The target is a RimJ/RimL family protein N-acetyltransferase from Sphingomicrobium.

Target sequence: MGAHPAPVLTTERLILRGFVAEDFVAKQAIMEKPEVHRYLGSPMTRSEHWRRVVSAVGQWIVRGYGGWMVVRQSDDRLIGDLGLFDAQRGIGFDGEPEMGWIFDPEAQGRGYAREACEAVLDWADRELCRDIWAIIEPANRPSFALAEKLGFAVVDRAELNGEPIDILKRVPRP

Starting minibinder sequence: MSSDSDSDSDEFREMREFFSEEMLELIYEYIEKHGPDGVEEVLIAFHGLMEFFQQGLISAEEFAAYLKAYLSR

In silico complex, binder last:
């Protein structure tokens, strides 16, 4: 049965936990920052953000993987979110977990994204033991640099909504 | 009788029209067990499952089974 809440993961500086409704205001504030939404085209409406959040909860119930909120332990502040999802993009890995991450620009450059992603991938290797996929726009060098450090490698190229993307895959560690 | 704060009528109207009486009982039991946050937890789970159902990734029968399992935790 795939219905369960997000497991809590604890790192040196972070707590990764499931979404609660009180997170939405802070999450929306991060998503509205120009540095965050410029790579997503036009800004999302409040209802579009809510739909993404509830879909991540649905991922946990249906697939047994989903999204985590990333909380910094030093000040209990939400600094981002990341997770695994089945995006059904139609580009060769439908039904497989795809990883994505979004972090508050004010928290970037401090190794938080890598720390959080490593915790999620360690969990995934233990609990799912499946290849993990990612898509990254070719121009997004910071995301490529992180993905490479996490063990992702480019395995294909495609178009999504008429734009080129690279498809990356990470093999689970034993 | 209550005149002003019937949370049934306001918070779960769409769900009430969607679900059987058996499922509604399970929902209300979950809310009583989990306190004030239980309402939002159920609404979030419902909408998350609805996303999968509307995409054709789960059937109506699977939707009900997933929700019932969630409510039993």
């Amino acid at each position: 049965m795939g219905a369960h809440p997000a497991p809590v993961l604890t790192t040196e500086r972070l707590i990764l936990r499931g979404f609660v409704a009180e997170d939405f205001v802070a999450k929306q504030a991060i998503m509205e920052k120009p540095e965050v939404h410029r790579y997503l085209g036009s800004p999302m409406t409040r209802s579009e953000h809510w739909r993404r959040v509830v879909s991540a909860v649905g991922q946990w119930i249906v697939r047994g993987y989903g999204g985590w909120m990333v909380v910094r332990q030093s000040d209990d502040r939400l600094i981002g979110d990341l997770g695994l999802f089945d995006a059904q993009r139609g580009i060769g890995f439908d039904g497989e977990p795809e990883m994505g991450w979004i972090f508050d620009p004010e928290a970037q450059g401090r190794g938080y994204a890598r720390e959080a992603c490593e915790a999620v991938l360690d969990w995934a290797d233990r609990e799912l033991c499946r290849d993990i996929w990612a898509i990254i726009e070719p121009a997004n060098r910071p995301s490529f640099a992180l993905a490479e450090k996490l063990g992702f490698a480019v395995v294909d190229r495609a178009e999504l909504n008429g734009e080129p993307i690279d498809i990356l895959k990470r093999v689970p560690r034993p | 009788m209550s005149s002003d704060s019937d949370s049934d009528s306001d918070e779960f109207r769409e769900m009430r029209e969607f679900f059987s009486e058996e499922m509604l009982e399970l929902i209300y039991e979950y809310i009583e067990k989990h306190g004030p946050d239980g309402v939002e937890e159920v609404l979030i789970a419902f909408h998350g499952l609805m996303e999968f159902f509307q995409q054709g990734l789960i059937s109506a029968e699977e939707f009900a089974a997933y929700l019932k399992a969630y409510l039993s935790r």

All structures and binding outcomes here are computed predictions, not measurements.

The first variant is I44L+L57Q. The binder's I44, in helix 3, rests against target F19, W50, V54 and V57, while its loop residue L57 meets target Q88. The variant ranks about level with the starting design, which is kept. L44 retains only F19 and W50, and Q57 hydrogen-bonds to target R63, so a polar gain may offset lost hydrophobic packing.

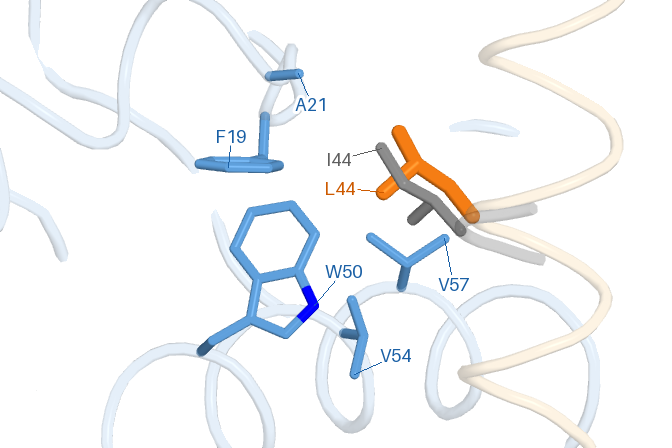
I44L beside target F19, W50, V54 and V57, with the old side chain gray, the new one orange and target residues blue. In every panel, a dashed line is a polar contact in that particular model; the text follows the consensus of the predictions, so the two can differ.

L57Y+Y66F changes the same loop position and the binder's Y66, in helix 4, which lies against target I61 and V62 and hydrogen-bonds to the V62 backbone. This is a far poorer predicted binder, with no reliable placement on the target. The missing hydroxyl is a doubtful explanation, since the previous variant also loses that bond yet holds its rank.

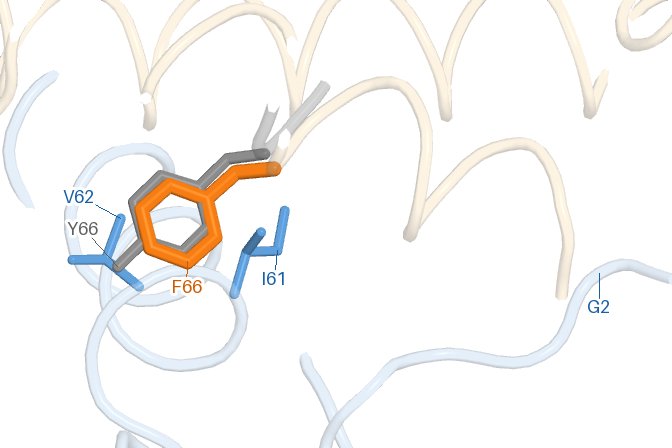
Y66F with target G2, I61 and V62.

In L49F+E51A, both substitutions fall in helix 3, where L49 touches target I61 and E51 touches target S55. The pair is predicted to diminish binding sharply, and the modeled complex is too uncertain to interpret. Crowding by phenylalanine or loss of the glutamate contact could be responsible.

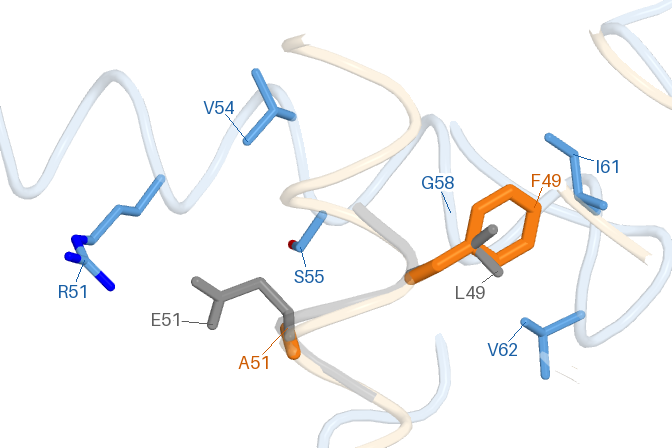
L49F+E51A among target R51, S55, G58 and I61.

E40V+L57Y replaces binder E40, which sits against target A21 near the like-charged target E22, and L57, the neighbor of target Q88. It ranks lower than the starting design. V40 only grazes A21, and Y57 hardly reaches target R63 and Q88. Weaker packing seems to outweigh any relief from charge repulsion.

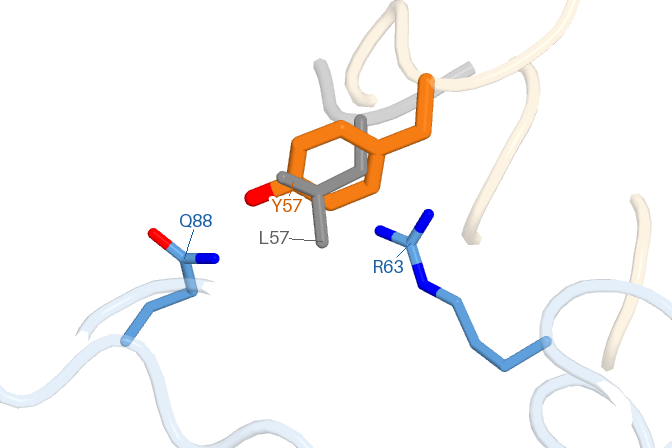
L57Y with target R63 and Q88.

I44E+G48L alters binder I44, in the hydrophobic patch around target F19, and G48, which lightly brushes target V54 and G58. Predicted binding falls steeply, and no dependable pose emerges. Burying a carboxylate among nonpolar groups is probably costly, and leucine may not fit where glycine lets the helices approach closely.

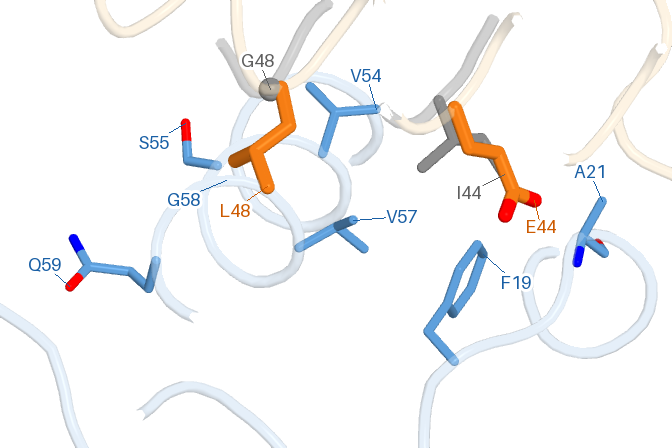
I44E+G48L laid onto the starting design's pose, with target F19, V54, V57 and G58.

Next comes E40D+H47Q, at the binder glutamate beside target A21 and E22 and the helix 3 histidine that leans on target V54. The variant is a better predicted binder and becomes the best design so far. Q47 keeps V54 and adds a hydrogen bond to target W50, while binder I44 now also reaches A21. D40 has the same neighbors as the glutamate, so the new bond is the likelier cause, though neither substitution is tested alone.

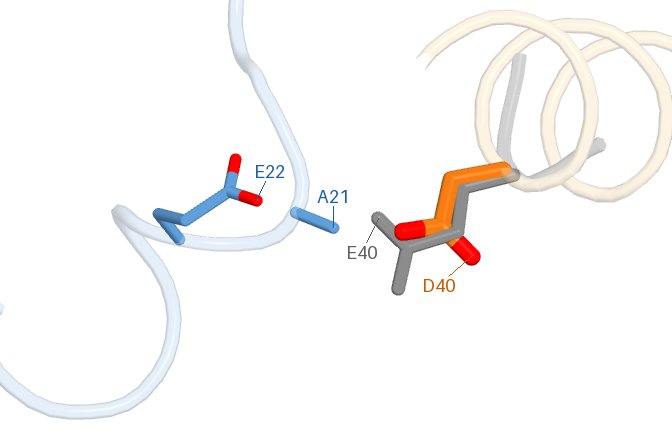
E40D next to target A21 and E22.

On this new background, A45T+G48I enlarges two small helix 3 residues: A45 skims target I61, and G48 skims target V54, S55 and G58. The result ranks far lower, without a trustworthy pose. Both bulky replacements of G48 accompany large losses, suggesting little room there, although β-branched threonine and isoleucine could also destabilize the helix.

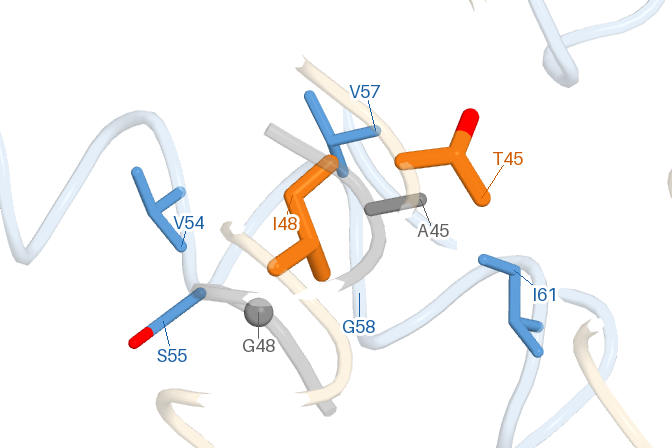
A45T+G48I with target V54, S55, G58 and I61.

Q47M+Y70F exchanges the binder glutamine that bonds to target W50 and touches V54, along with Y70 of helix 4, which contacts target I61. Together they make a poorer predicted binder. M47 lies against W50 and V54 without the hydrogen bond, whereas F70 still meets I61. The lost bond is thus the more plausible cause.

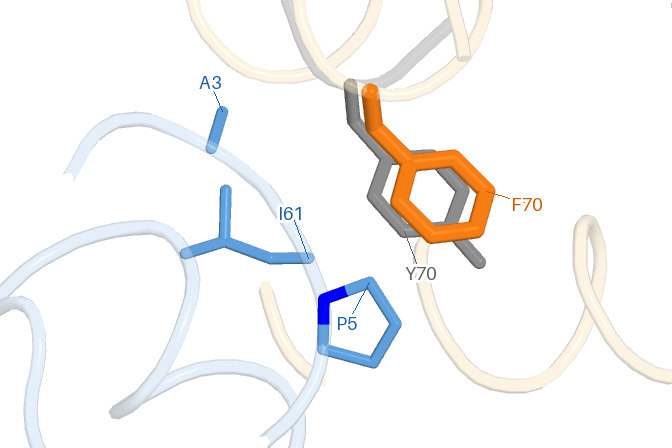
Y70F near target A3, P5 and I61.

L57F+Y66M changes the binder's loop contact with target Q88 and its tyrosine against target I61 and V62. These substitutions are predicted to diminish binding. F57 stays on Q88, but M66 keeps only its packing with V62, giving up I61 and the backbone hydrogen bond. Thinner coverage of this hydrophobic pair may explain the decline.

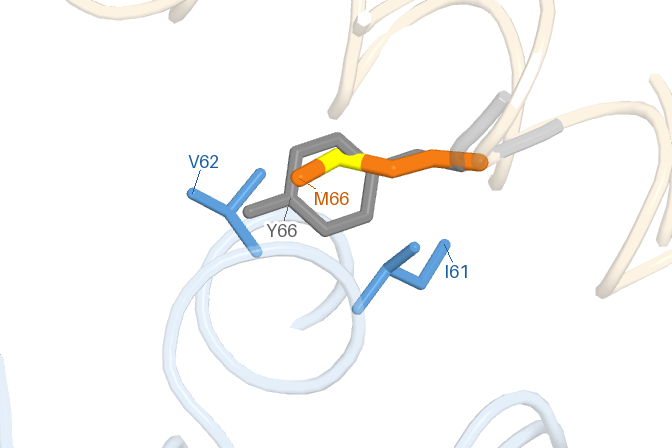
Y66M beside target I61 and V62.

I44Q+Q47E+F52L+Y70F spans much of the binding face. Binder I44 occupies the patch around target F19, Q47 bonds to target W50, F52 covers target G58, Q59 and V62, and Y70 meets target I61. The variant ranks far below the best design so far and cannot be placed with confidence. A polar group at 44 and a charge at 47 plausibly suit the nonpolar surface badly, but the four effects cannot be separated.

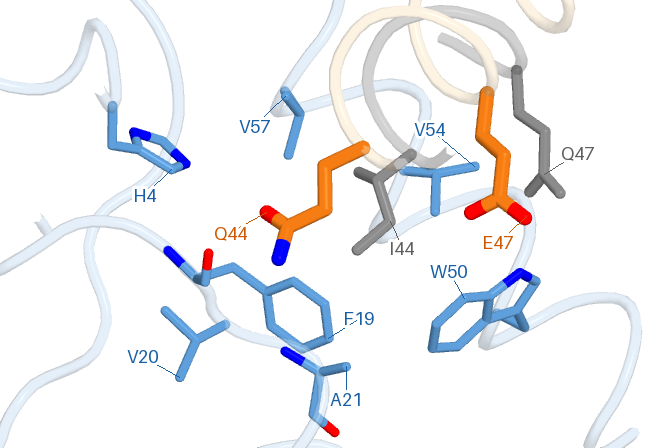
I44Q+Q47E with target F19, A21, W50, V54 and V57.

E11N+D40E+F53K+L57R involves binder E11 in helix 1 and F53 in helix 3, neither in steady contact with the target, plus D40 by target A21 and E22 and L57 by target Q88. Predicted binding is much poorer, and no reliable contacts are available to explain it. Lysine at 53 might disturb the binder's own packing, or arginine at 57 might repel target R63.

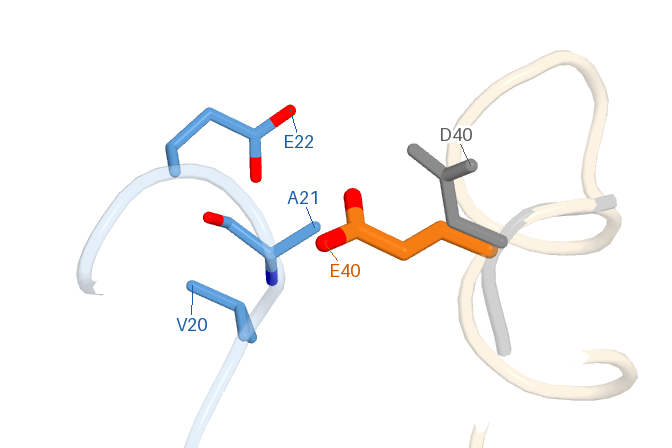
D40E laid onto the earlier design's pose, with target V20, A21 and E22.

E41M+Y70F pairs a substitution at E41, a helix 3 residue with no lasting target contact, with one at the tyrosine touching target I61. It is predicted to boost binding, and both substitutions are carried forward. M41 settles against target H4, and F70 reaches target P5 as well as I61. Elsewhere, binder H34 meets target A3, and binder Y30 and R73 hydrogen-bond to the backbone of target A3 and H4, respectively. The less polar surface appears to give the target's N-terminal segment a place to rest.

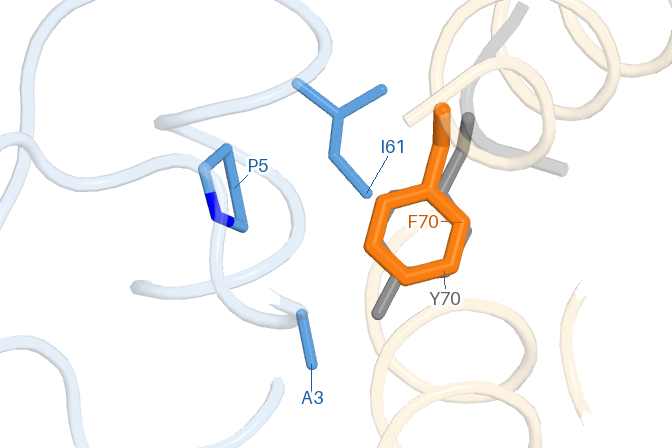
Y70F with target A3, P5 and I61.

I44M+Q47H replaces the binder isoleucine against target F19, W50, V54 and V57, and the glutamine bonded to W50. This variant ranks lower. M44 no longer touches W50, while H47 loses the hydrogen bond and scarcely meets V54. Binder R73 also loses its bond to target H4. Added contacts with target R63 and Q88 apparently do not make up for these losses.

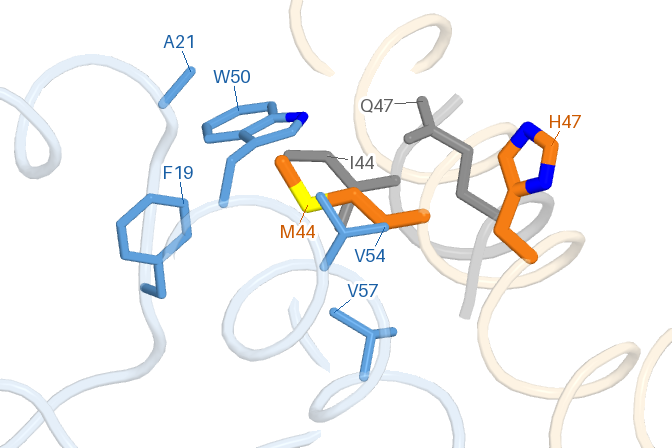
I44M+Q47H among target F19, W50, V54 and V57.

In K33R+D37E+F52L+L57Q, binder D37 lies near the like-charged target E22, and F52 covers target G58, Q59 and V62. Binder K33, in helix 2, and L57 have no steady target partner at this stage. The combination ranks higher and becomes the best design so far. R33 still lacks a steady contact, E37 trades its proximity to E22 for packing on target A3, and L52 keeps the phenylalanine's partners. Q57 hydrogen-bonds to target R63 and touches Q88, while binder I44, E51 and I58 pick up target V20, R51 and V62, respectively. Reduced repulsion, the new bond and broader packing may all contribute.

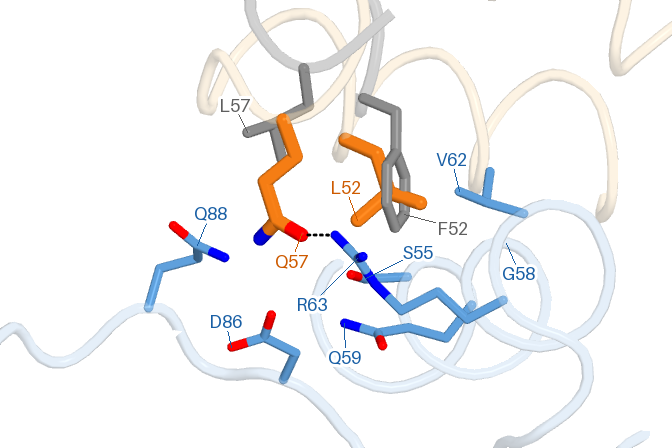
F52L+L57Q with target G58, Q59, V62, R63 and Q88.

Q47H+Y66V changes the binder glutamine that engages target W50 and V54 and the tyrosine lying on target I61 and V62. The outcome is a poorer predicted binder. V66 preserves both partners, but H47 makes only a glancing contact with V54 and no bond to W50. That loss again seems a likely cause, although the smaller valine may share responsibility.

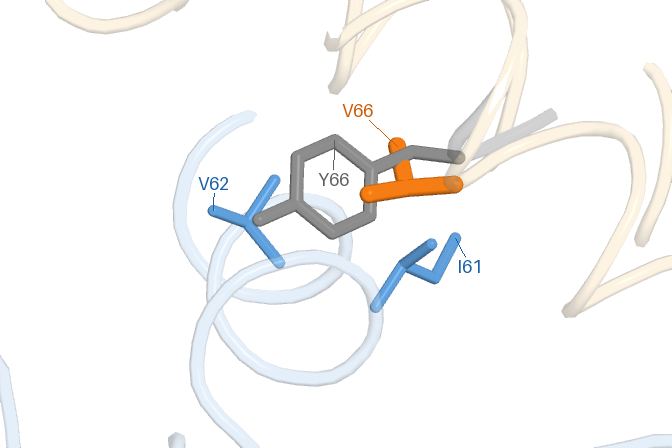
Y66V beside target I61 and V62.

The best design overall carries K33R+D37E+E40D+E41M+H47Q+F52L+L57Q+Y70F. It ranks far higher than the starting design, and its interface is predicted with confidence.

Final sequence: MSSDSDSDSDEFREMREFFSEEMLELIYEYIERHGPEGVDMVLIAFQGLMELFQQGQISAEEFAAYLKAFLSR

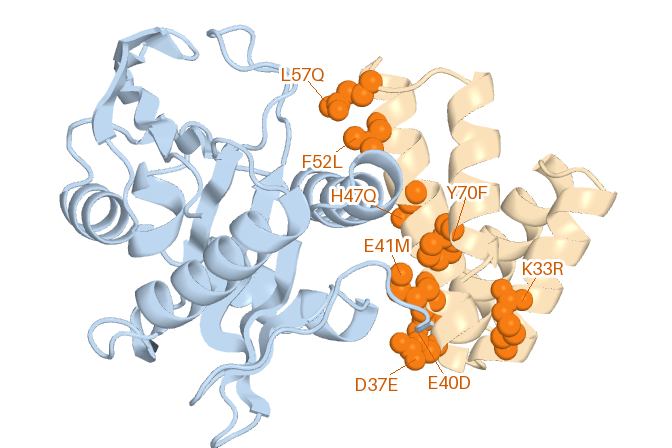
The final complex, with the target pale blue, the binder pale orange and side chains that differ from the start as orange spheres.

The predictions favor a binder whose helices 3 and 4 cover the target's hydrophobic surface from W50 to V62. Isoleucine suits binder position 44, against target F19, V54 and V57, while binder L49, L52, Y66 and F70 gather around target I61 and V62. Glutamine is favored at 47 for its hydrogen bond to target W50, and it also fits at 57, beside target R63. Binder E51 forms a salt bridge with target R51 in the final model. Nonpolar side chains at 41 and 70, supported by binder Y30, H34, E37 and R73, extend the interface to the target's N-terminus.

The predictions disfavor bulk at binder position 48, polar or charged residues at 44, aromatic rings at 57, and replacement of Q47 or Y66. Because every variant combines substitutions, these preferences for individual positions remain inferences.